The starting design was a nanobody modelled against a Rap1a immunity protein domain-containing protein from Thalassospira sp. It sat with all three CDR loops against a surface of helices and connecting loops. All structures and binding effects described here came from computation, and none was measured.

Target sequence: MKRLLCTILLSLVVLPSANADTGNDLLSMCSDSRDEAQLYCVTYINGIVDGLSIVPNKTFCAPTGVDWRQVRDISIEYINGLPEFRHVLAAILVNSAMTEAFPCQN

Starting nanobody: EVQLQASGGGLVQPGGSLRLSCAASGISIGYSLVSWYRQAPGKQREVVATIFNADSTEYQDSVEGRFTISRDMAKNTVYLQMNSLKPEDTAVYFCNARIFRPRGTQYWGQGTQVTVSS

Predicted structure:
Amino acid sequence: MKRLLCTILLSLVVLPSANADTGNDLLSMCSDSRDEAQLYCVTYINGIVDGLSIVPNKTFCAPTGVDWRQVRDISIEYINGLPEFRHVLAAILVNSAMTEAFPCQN
Amino acid sequence: EVQLQASGGGLVQPGGSLRLSCAASGISIGYSLVSWYRQAPGKQREVVATIFNADSTEYQDSVEGRFTISRDMAKNTVYLQMNSLKPEDTAVYFCNARIFRPRGTQYWGQGTQVTVSS
Repeated sequence: MKRLLCTILLSLVVLPSANADTGNDLLSMCSDSRDEAQLYCVTYINGIVDGLSIVPNKTFCAPTGVDWRQVRDISIEYINGLPEFRHVLAAILVNSAMTEAFPCQN
Repeated sequence: EVQLQASGGGLVQPGGSLRLSCAASGISIGYSLVSWYRQAPGKQREVVATIFNADSTEYQDSVEGRFTISRDMAKNTVYLQMNSLKPEDTAVYFCNARIFRPRGTQYWGQGTQVTVSS
């Protein structure tokens, strides 16, 4: 009986990185009047802000009473005002917007 | 009165290094988006490096890996470390700070000349 040796070719598969949305992608969804696009806009921004709020060196400190609609509006106004940087990751731009609006005090 | 003071330019040979400084007064660079721009003779002013309010950085493709932008909060100063300088880096370099709130405002420093030649 010949043993069939299946030679598994271990190739280094370089998986593409999952790309986070850019400022352009976020603005496109946030400017779309459809309900599902508006839901994407709000939930994506709030997900970024919630994730950044728990990192060790957070740079923004939102006061009690700031809600997700306010966070959305601050983020979108900032990104709209920076057309030359809209290709940058949305998380970077949202963090910058929140940091300017609600800087942590020393 | 807001002022940005750019300095550190000079004449350097190809492959050399310079460090530019942008010292701010009247604003906190911790709450500003700060960019270095350059303008070569007969060319439009172009963005070279940016540091965002949360210290993320972005570079023009031609300088990535050679230039490093950084912020010193204690000195209220932004630096551009320029390594492996090439003749095409010859330009007047300007710092720019943007504050979005309460109203979008930009501030420009005076230029500092960088010349790379043998």

Numbering runs sequentially along each chain, with no antibody scheme, and residues belong to the nanobody unless marked as the target's. In CDR2, F52 lay on a hydrophobic patch of target F85, V88, I92 and L93. In CDR3, R98 and R101 formed salt bridges with target E84 and E77, while the backbones at positions 100 and 101 hydrogen-bonded to target E100. CDR1 touched target L82, F85 and P103. Each variant was compared with its parent, the best design up to that point.

## Variant 1

Replacing R to N at position 98 and R to S at position 101 appeared, in the prediction, to impair binding greatly. No reliable pose emerged. Short, neutral side chains cannot form salt bridges with target E84 and E77, and losing both arginines probably removed too much anchoring. The parent was kept.

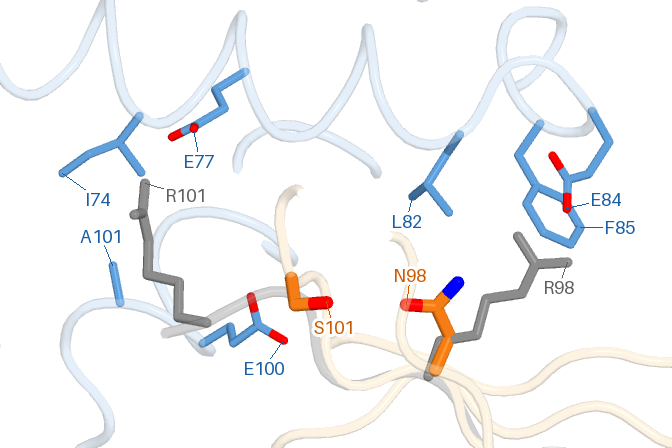
R to N at 98 and R to S at 101, laid onto the parent's pose near target E84 and E77, with old side chains gray, new ones orange and target residues blue. Throughout, dashed lines are the polar contacts of just the one model drawn; the text follows the consensus of the predictions, so the two can differ.

## Variant 2

With A to I at position 54 and S to M at position 56, predicted recognition of the target was intact. I54 added target I92 and T99 to the alanine's contacts with T59 and N95, and M56 met target I92 as serine had. The extra hydrophobic bulk brought no evident benefit and was not adopted.

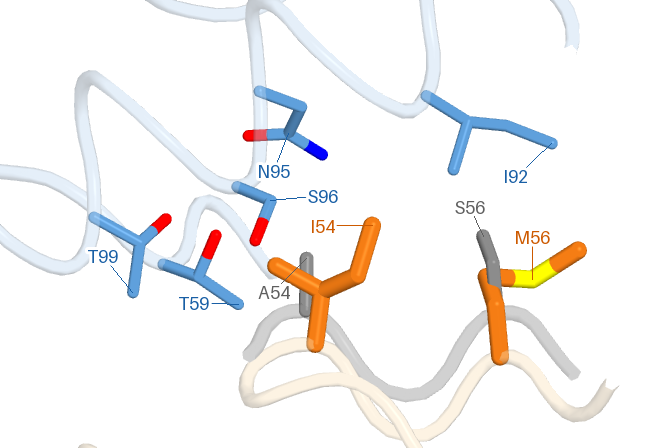
A to I at 54 and S to M at 56, with target T59, I92, N95 and T99.

## Variant 3

For E to D at position 58 with F to V at position 100, predicted binding was much higher. The shorter D58 stayed against target V88 and gained a hydrogen bond to target H87. V100 kept the backbone bond and its contacts with target Y78 and G81, trading E77 for L82. R101 now lay along target E77 and Y78, perhaps using room the phenyl ring had vacated. Either replacement could have driven the gain, and both entered the new parent.

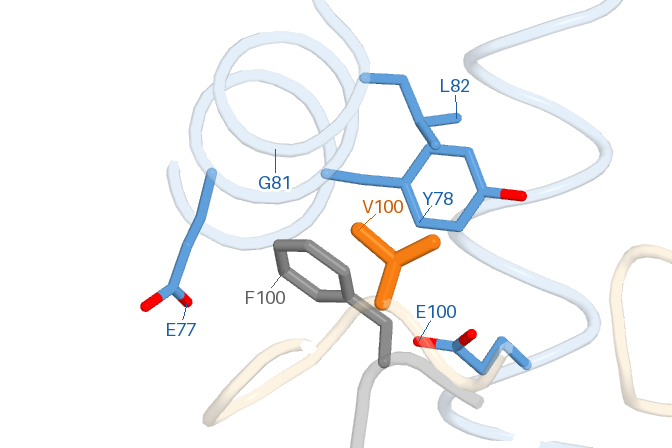
F to V at 100, with target E77, Y78, G81, L82 and E100.

## Variant 4

F to S at position 52 with S to G at position 56 appeared to impair modelled binding severely. S52 hydrogen-bonded to target S96 but left the hydrophobic patch, and G56 only grazed target I92. A polar bond was probably poor compensation for that much buried surface. The parent stood.

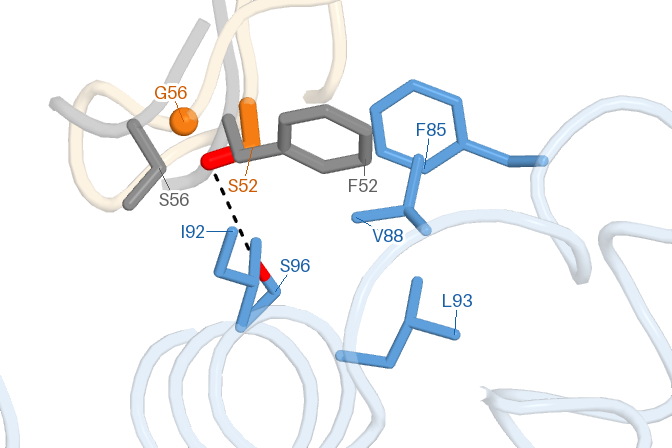
F to S at 52 and S to G at 56, with target F85, V88, I92, L93 and S96.

## Variant 5

In the variant with Y to N at position 31 and F to W at position 52, computed recognition was about unchanged. N31 lost the tyrosine's contact with target P103 and its bond to the target C104 backbone. W52 covered the patch and also reached target Y78, L82 and S96, while D58 lost its bond to target H87. Gains and losses may have cancelled, and the parent remained.

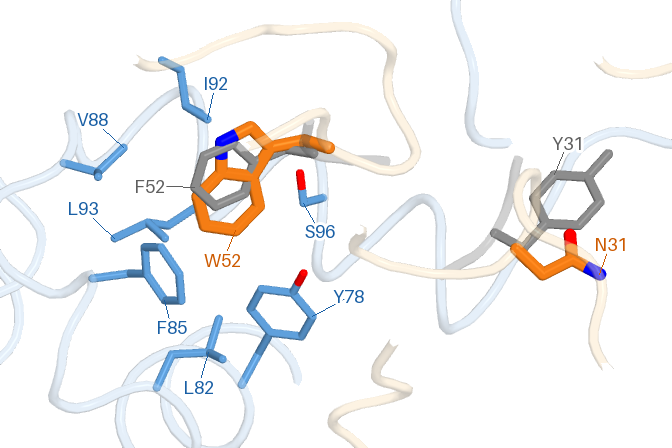
F to W at 52 and Y to N at 31, with target Y78, L82, F85, V88, I92 and L93.

## Variant 6

For T to N at position 50 with F to W at position 52, predicted binding was steady. N50 rested on target F85 as threonine had. W52 again extended to target Y78 and L82, and the D58 bond again disappeared. The patch seemed to accept a larger aromatic ring without rewarding it, so nothing was carried forward.

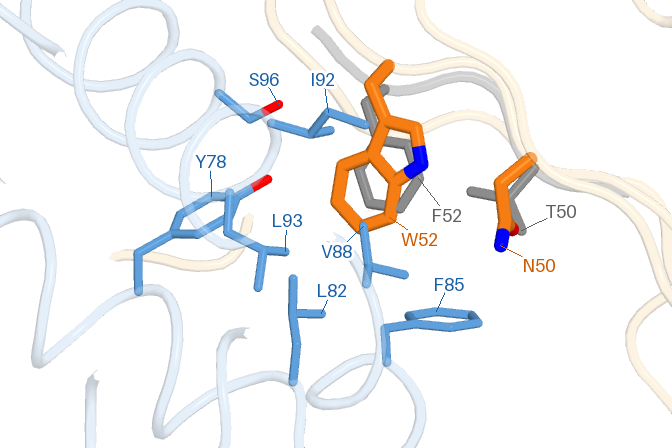
F to W at 52 and T to N at 50, with target Y78, L82, F85, V88, I92 and L93.

## Variant 7

Y to W at position 31 with R to K at position 101 was predicted to impair binding greatly. W31 still touched target P103 but lost the bond to target C104. K101 kept its backbone bond and touched target E77, yet gave up the salt bridge and the contacts with target I74 and Y78. Positive charge alone evidently did not reproduce arginine's fit, although the tryptophan may share the blame. The parent was retained.

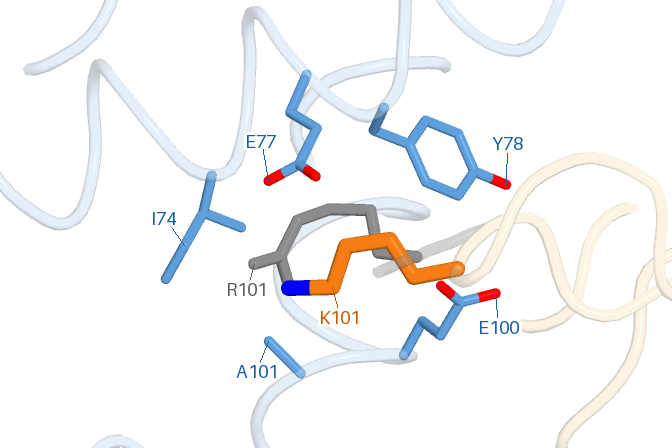
R to K at 101, with target I74, E77, Y78 and E100.

## Variant 8

With Y to R at position 31 and S to N at position 56, modelled recognition was better. R31 stayed on target P103 without the bond to target C104, N56 stayed on target I92, and F52 added target S96. These small shifts do not readily explain the gain. This variant became the parent.

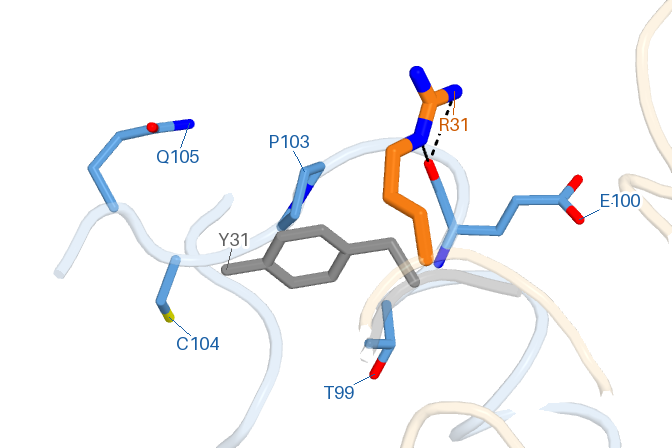
Y to R at 31, with target E100, P103 and C104.

## Variant 9

For D to E at position 58 with P to V at position 102, predicted binding was lower. E58 kept target V88 but lost the bond to target H87, and V102 lost the proline's marginal contact with target E77. N53 also switched its hydrogen bonds from target S96 to Y78 and E100. Since variants 5 and 6 had tolerated losing the H87 bond, a CDR3 loosened by removing proline may have contributed. Neither replacement was kept.

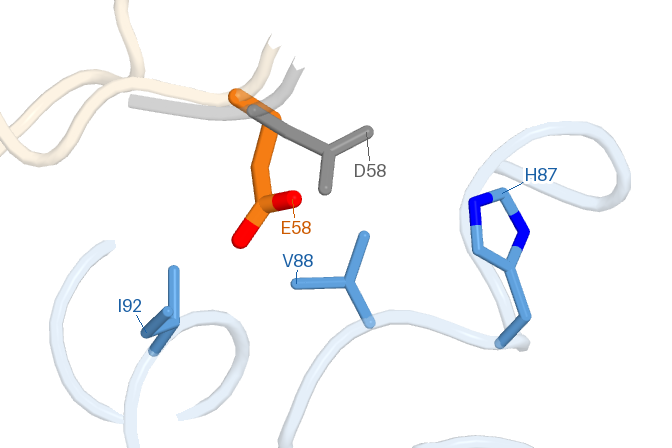
D to E at 58, with target H87, V88 and I92.

## Variant 10

F to L at position 52 with D to G at position 58 appeared to weaken computed binding. Of the phenylalanine's partners, L52 retained only target F85, and G58 let go of target H87 and V88. Leucine is hydrophobic, but it seemed too small to span the patch. The parent stayed.

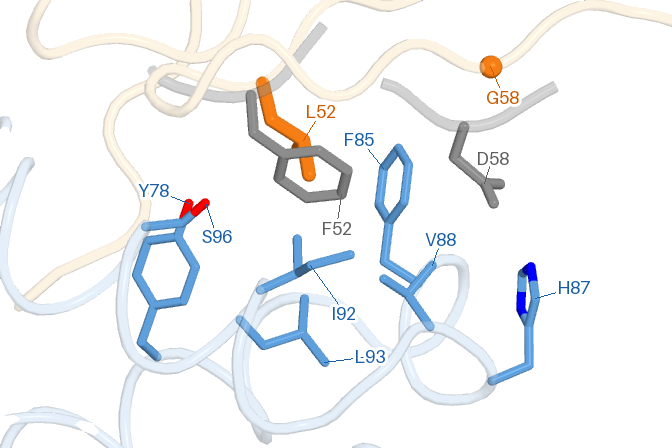
F to L at 52 and D to G at 58, with target F85, H87, V88, I92 and L93.

## Variant 11

In the variant with N to D at position 53 and R to Y at position 101, predicted recognition was poorer. D53 exchanged the bonds to target S96 for one to target Y78 and placed a negative charge near target E100, where repulsion would be expected. Y101 touched target I74, E77 and A101 but lost the salt bridge and target Y78. The pair was dropped.

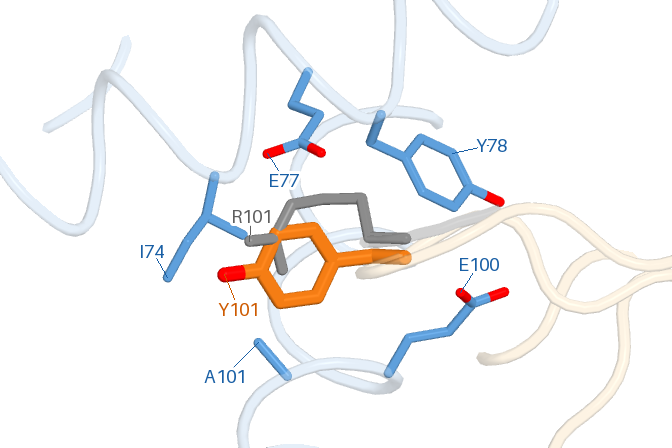
R to Y at 101, with target I74, E77, Y78 and A101.

## Variant 12

For L to D at position 33 with V to P at position 100, modelled binding was far lower. D33 left target L82 and F85 to hydrogen-bond with target Y78. P100, which has no amide hydrogen, lost the backbone bond to target E100 along with the valine's contacts at target Y78, G81 and L82. R101 also slipped off target I74 and E77, suggesting a displaced CDR3. The parent was unchanged.

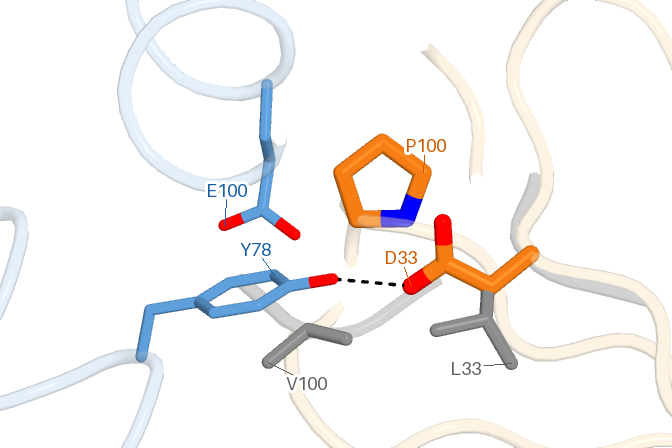
V to P at 100 and L to D at 33, with the old binder laid onto the new pose near target Y78 and E100.

## Variant 13

F to D at position 52 with R to P at position 101 was predicted to impair binding drastically. The complex could not be modelled with confidence. Aspartate would bring charge to the hydrophobic patch, and proline could supply neither a salt bridge to target E77 nor a backbone hydrogen for target E100. Both were discarded.

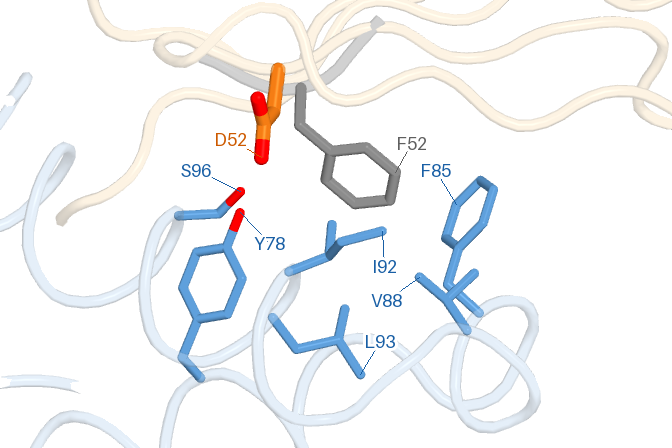
F to D at 52, laid onto the parent's pose near target F85, V88, I92 and L93.

## Variant 14

With N to S at position 53 and N to I at position 56, computed recognition was preserved. S53 hydrogen-bonded to target N95 as well as S96, and I56 took over the contact with target I92. The richer polar network offered no net advantage, possibly because water satisfies such groups equally well. The parent remained.

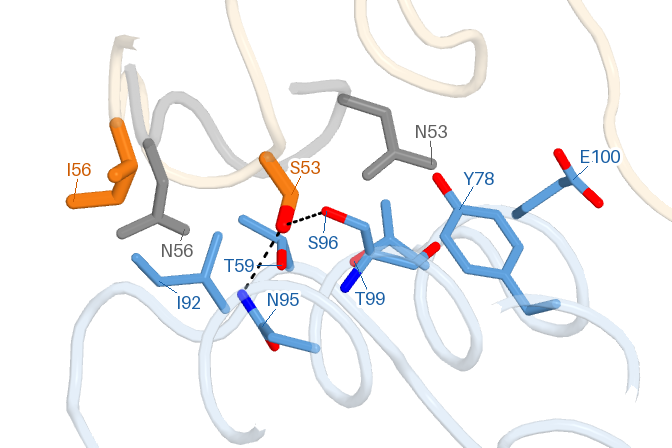
N to S at 53 and N to I at 56, with target I92, N95, S96 and T99.

## Variant 15

For S to F at position 35 with R to I at position 101, predicted binding was lower. F35 pressed on target F85, which serine had hardly reached, while L33 lost that contact. I101 kept target I74, E77 and Y78 and the backbone bond, but no salt bridge. Crowding around target F85 or the lost charge could have been responsible, and neither replacement was adopted.

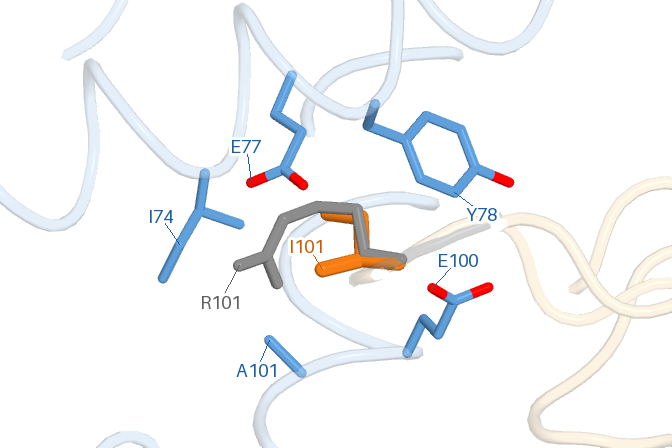
R to I at 101, with target I74, E77, Y78 and E100.

## Variant 16

R to M at position 98 with P to T at position 102 appeared to impair modelled binding sharply. M98 only brushed target L82, E84 and F85, without the salt bridge to E84. T102 made no lasting contact, and R101 stopped lying along target I74 and E77. As in variant 1, losing R98 accompanied a large drop, though it was never replaced alone. The parent stood.

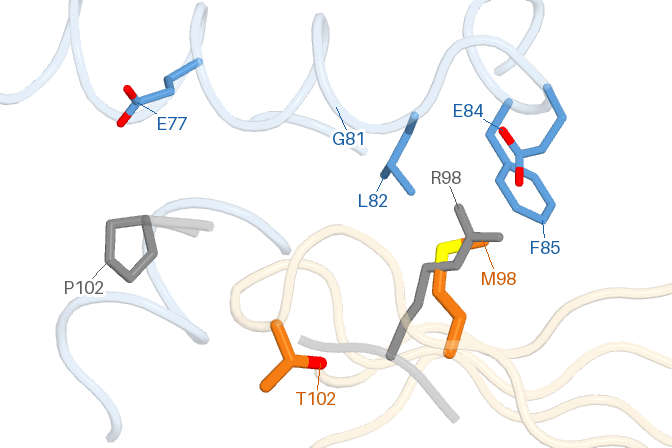
R to M at 98 and P to T at 102, with target E77, L82, E84 and F85.

## Variant 17

In the variant with I to K at position 99 and V to Y at position 100, predicted recognition was poorer. K99 lost the isoleucine's contact with target E100. Y100 touched that glutamate but lost the backbone bond to it and left target Y78, G81 and L82. Read alongside variant 3, this suggested that an aromatic ring fits here less well than valine. The parent was kept.

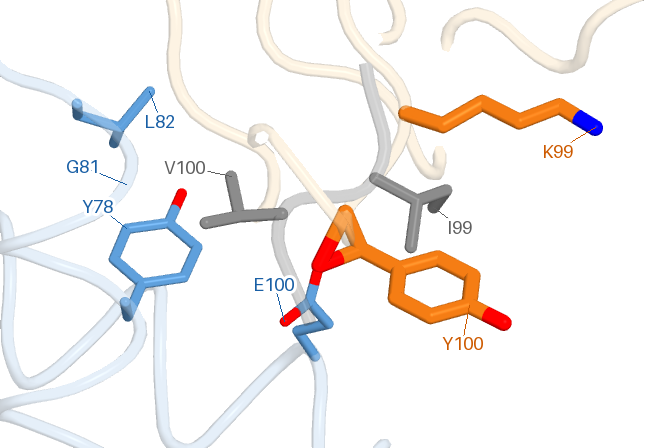
V to Y at 100 and I to K at 99, with target Y78, G81, L82 and E100.

## Variant 18

For N to L at position 53 with A to G at position 54, computed binding was higher. L53 gave up the asparagine's side-chain hydrogen bonding, bonded to target S96 through its backbone, and lay across target S96, T99 and E100. G54 largely withdrew from target T59. Leucine may have covered this helix face at less cost in shed water, with glycine easing the turn, but their effects were not separated. Both passed into the new parent.

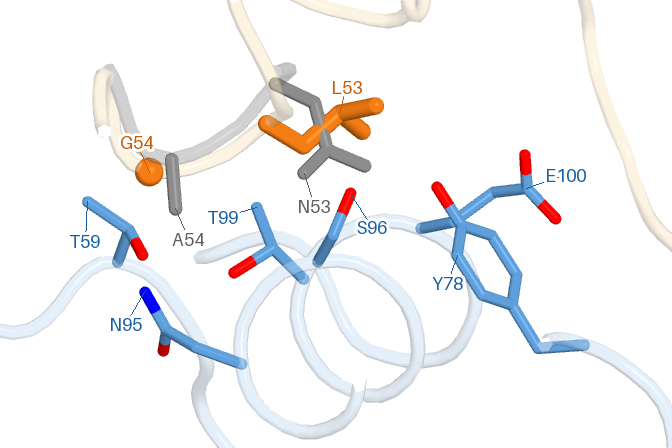
N to L at 53 and A to G at 54, with target T59, S96, T99 and E100.

## Variant 19

I to R at position 99 with R to L at position 101 appeared to have little effect on predicted binding. R99, like isoleucine, scarcely touched target E100. L101 lost the salt bridge and target I74 but kept the backbone bond and rested on target E77, Y78 and E100. The salt bridge thus seemed dispensable in this setting, where R99 preserved the loop's charge. The parent was retained.

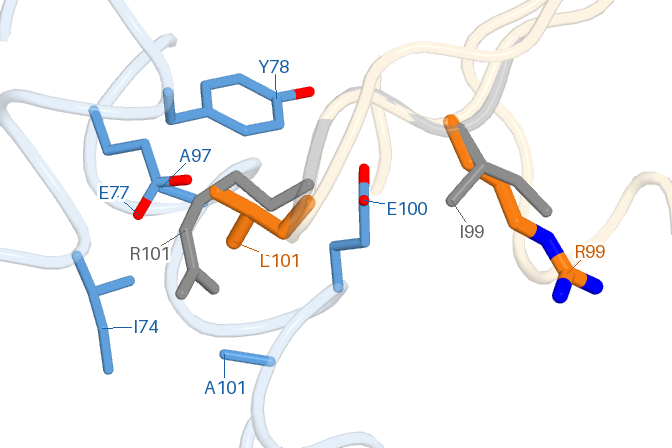
R to L at 101 and I to R at 99, with target I74, E77, Y78 and E100.

## The resulting design

Variant 18 was the best overall, with a confidently modelled interface and much better predicted binding than the start. It carried Y to R at position 31, N to L at 53, A to G at 54, S to N at 56, E to D at 58 and F to V at 100. Its framework also took part, with Y37 hydrogen-bonding to target E84 and V47 touching target F85.

Final nanobody: EVQLQASGGGLVQPGGSLRLSCAASGISIGRSLVSWYRQAPGKQREVVATIFLGDNTDYQDSVEGRFTISRDMAKNTVYLQMNSLKPEDTAVYFCNARIVRPRGTQYWGQGTQVTVSS

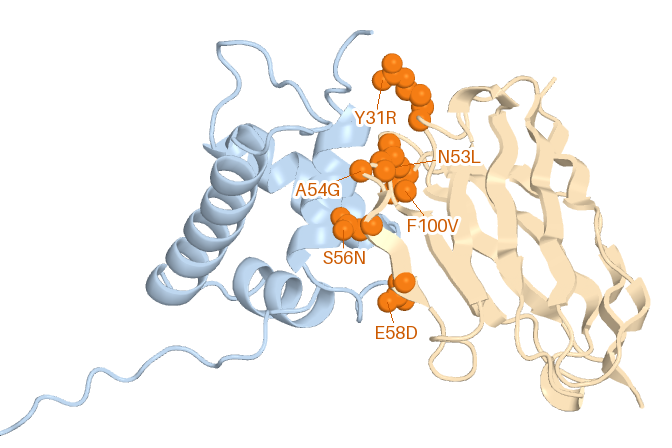
The final complex, with the target pale blue, the nanobody pale orange and side chains that differ from the start as orange spheres.

Because replacements always came in pairs, the preferences at single positions remain inferences. The predictions favored an aromatic residue at 52 over target F85, V88, I92 and L93, with hydrophobic L33 nearby on target L82. In CDR3 they favored arginine at 98 facing target E84, compact valine at 100, and backbones at 100 and 101 free to bond with target E100. Arginine was the most dependable choice at 101, although leucine matched it alongside R99. Around this core, they favored short, acidic D58 by target H87, L53 with G54 along the helix bearing target S96, and R31 paired with N56.

The predictions disfavored small or charged residues at 52, acids at 33 or 53, proline at 100 or 101, a bulky ring at 100, and the loss of R98 or P102. Extra contacts or hydrogen bonds alone did not reliably improve predicted binding.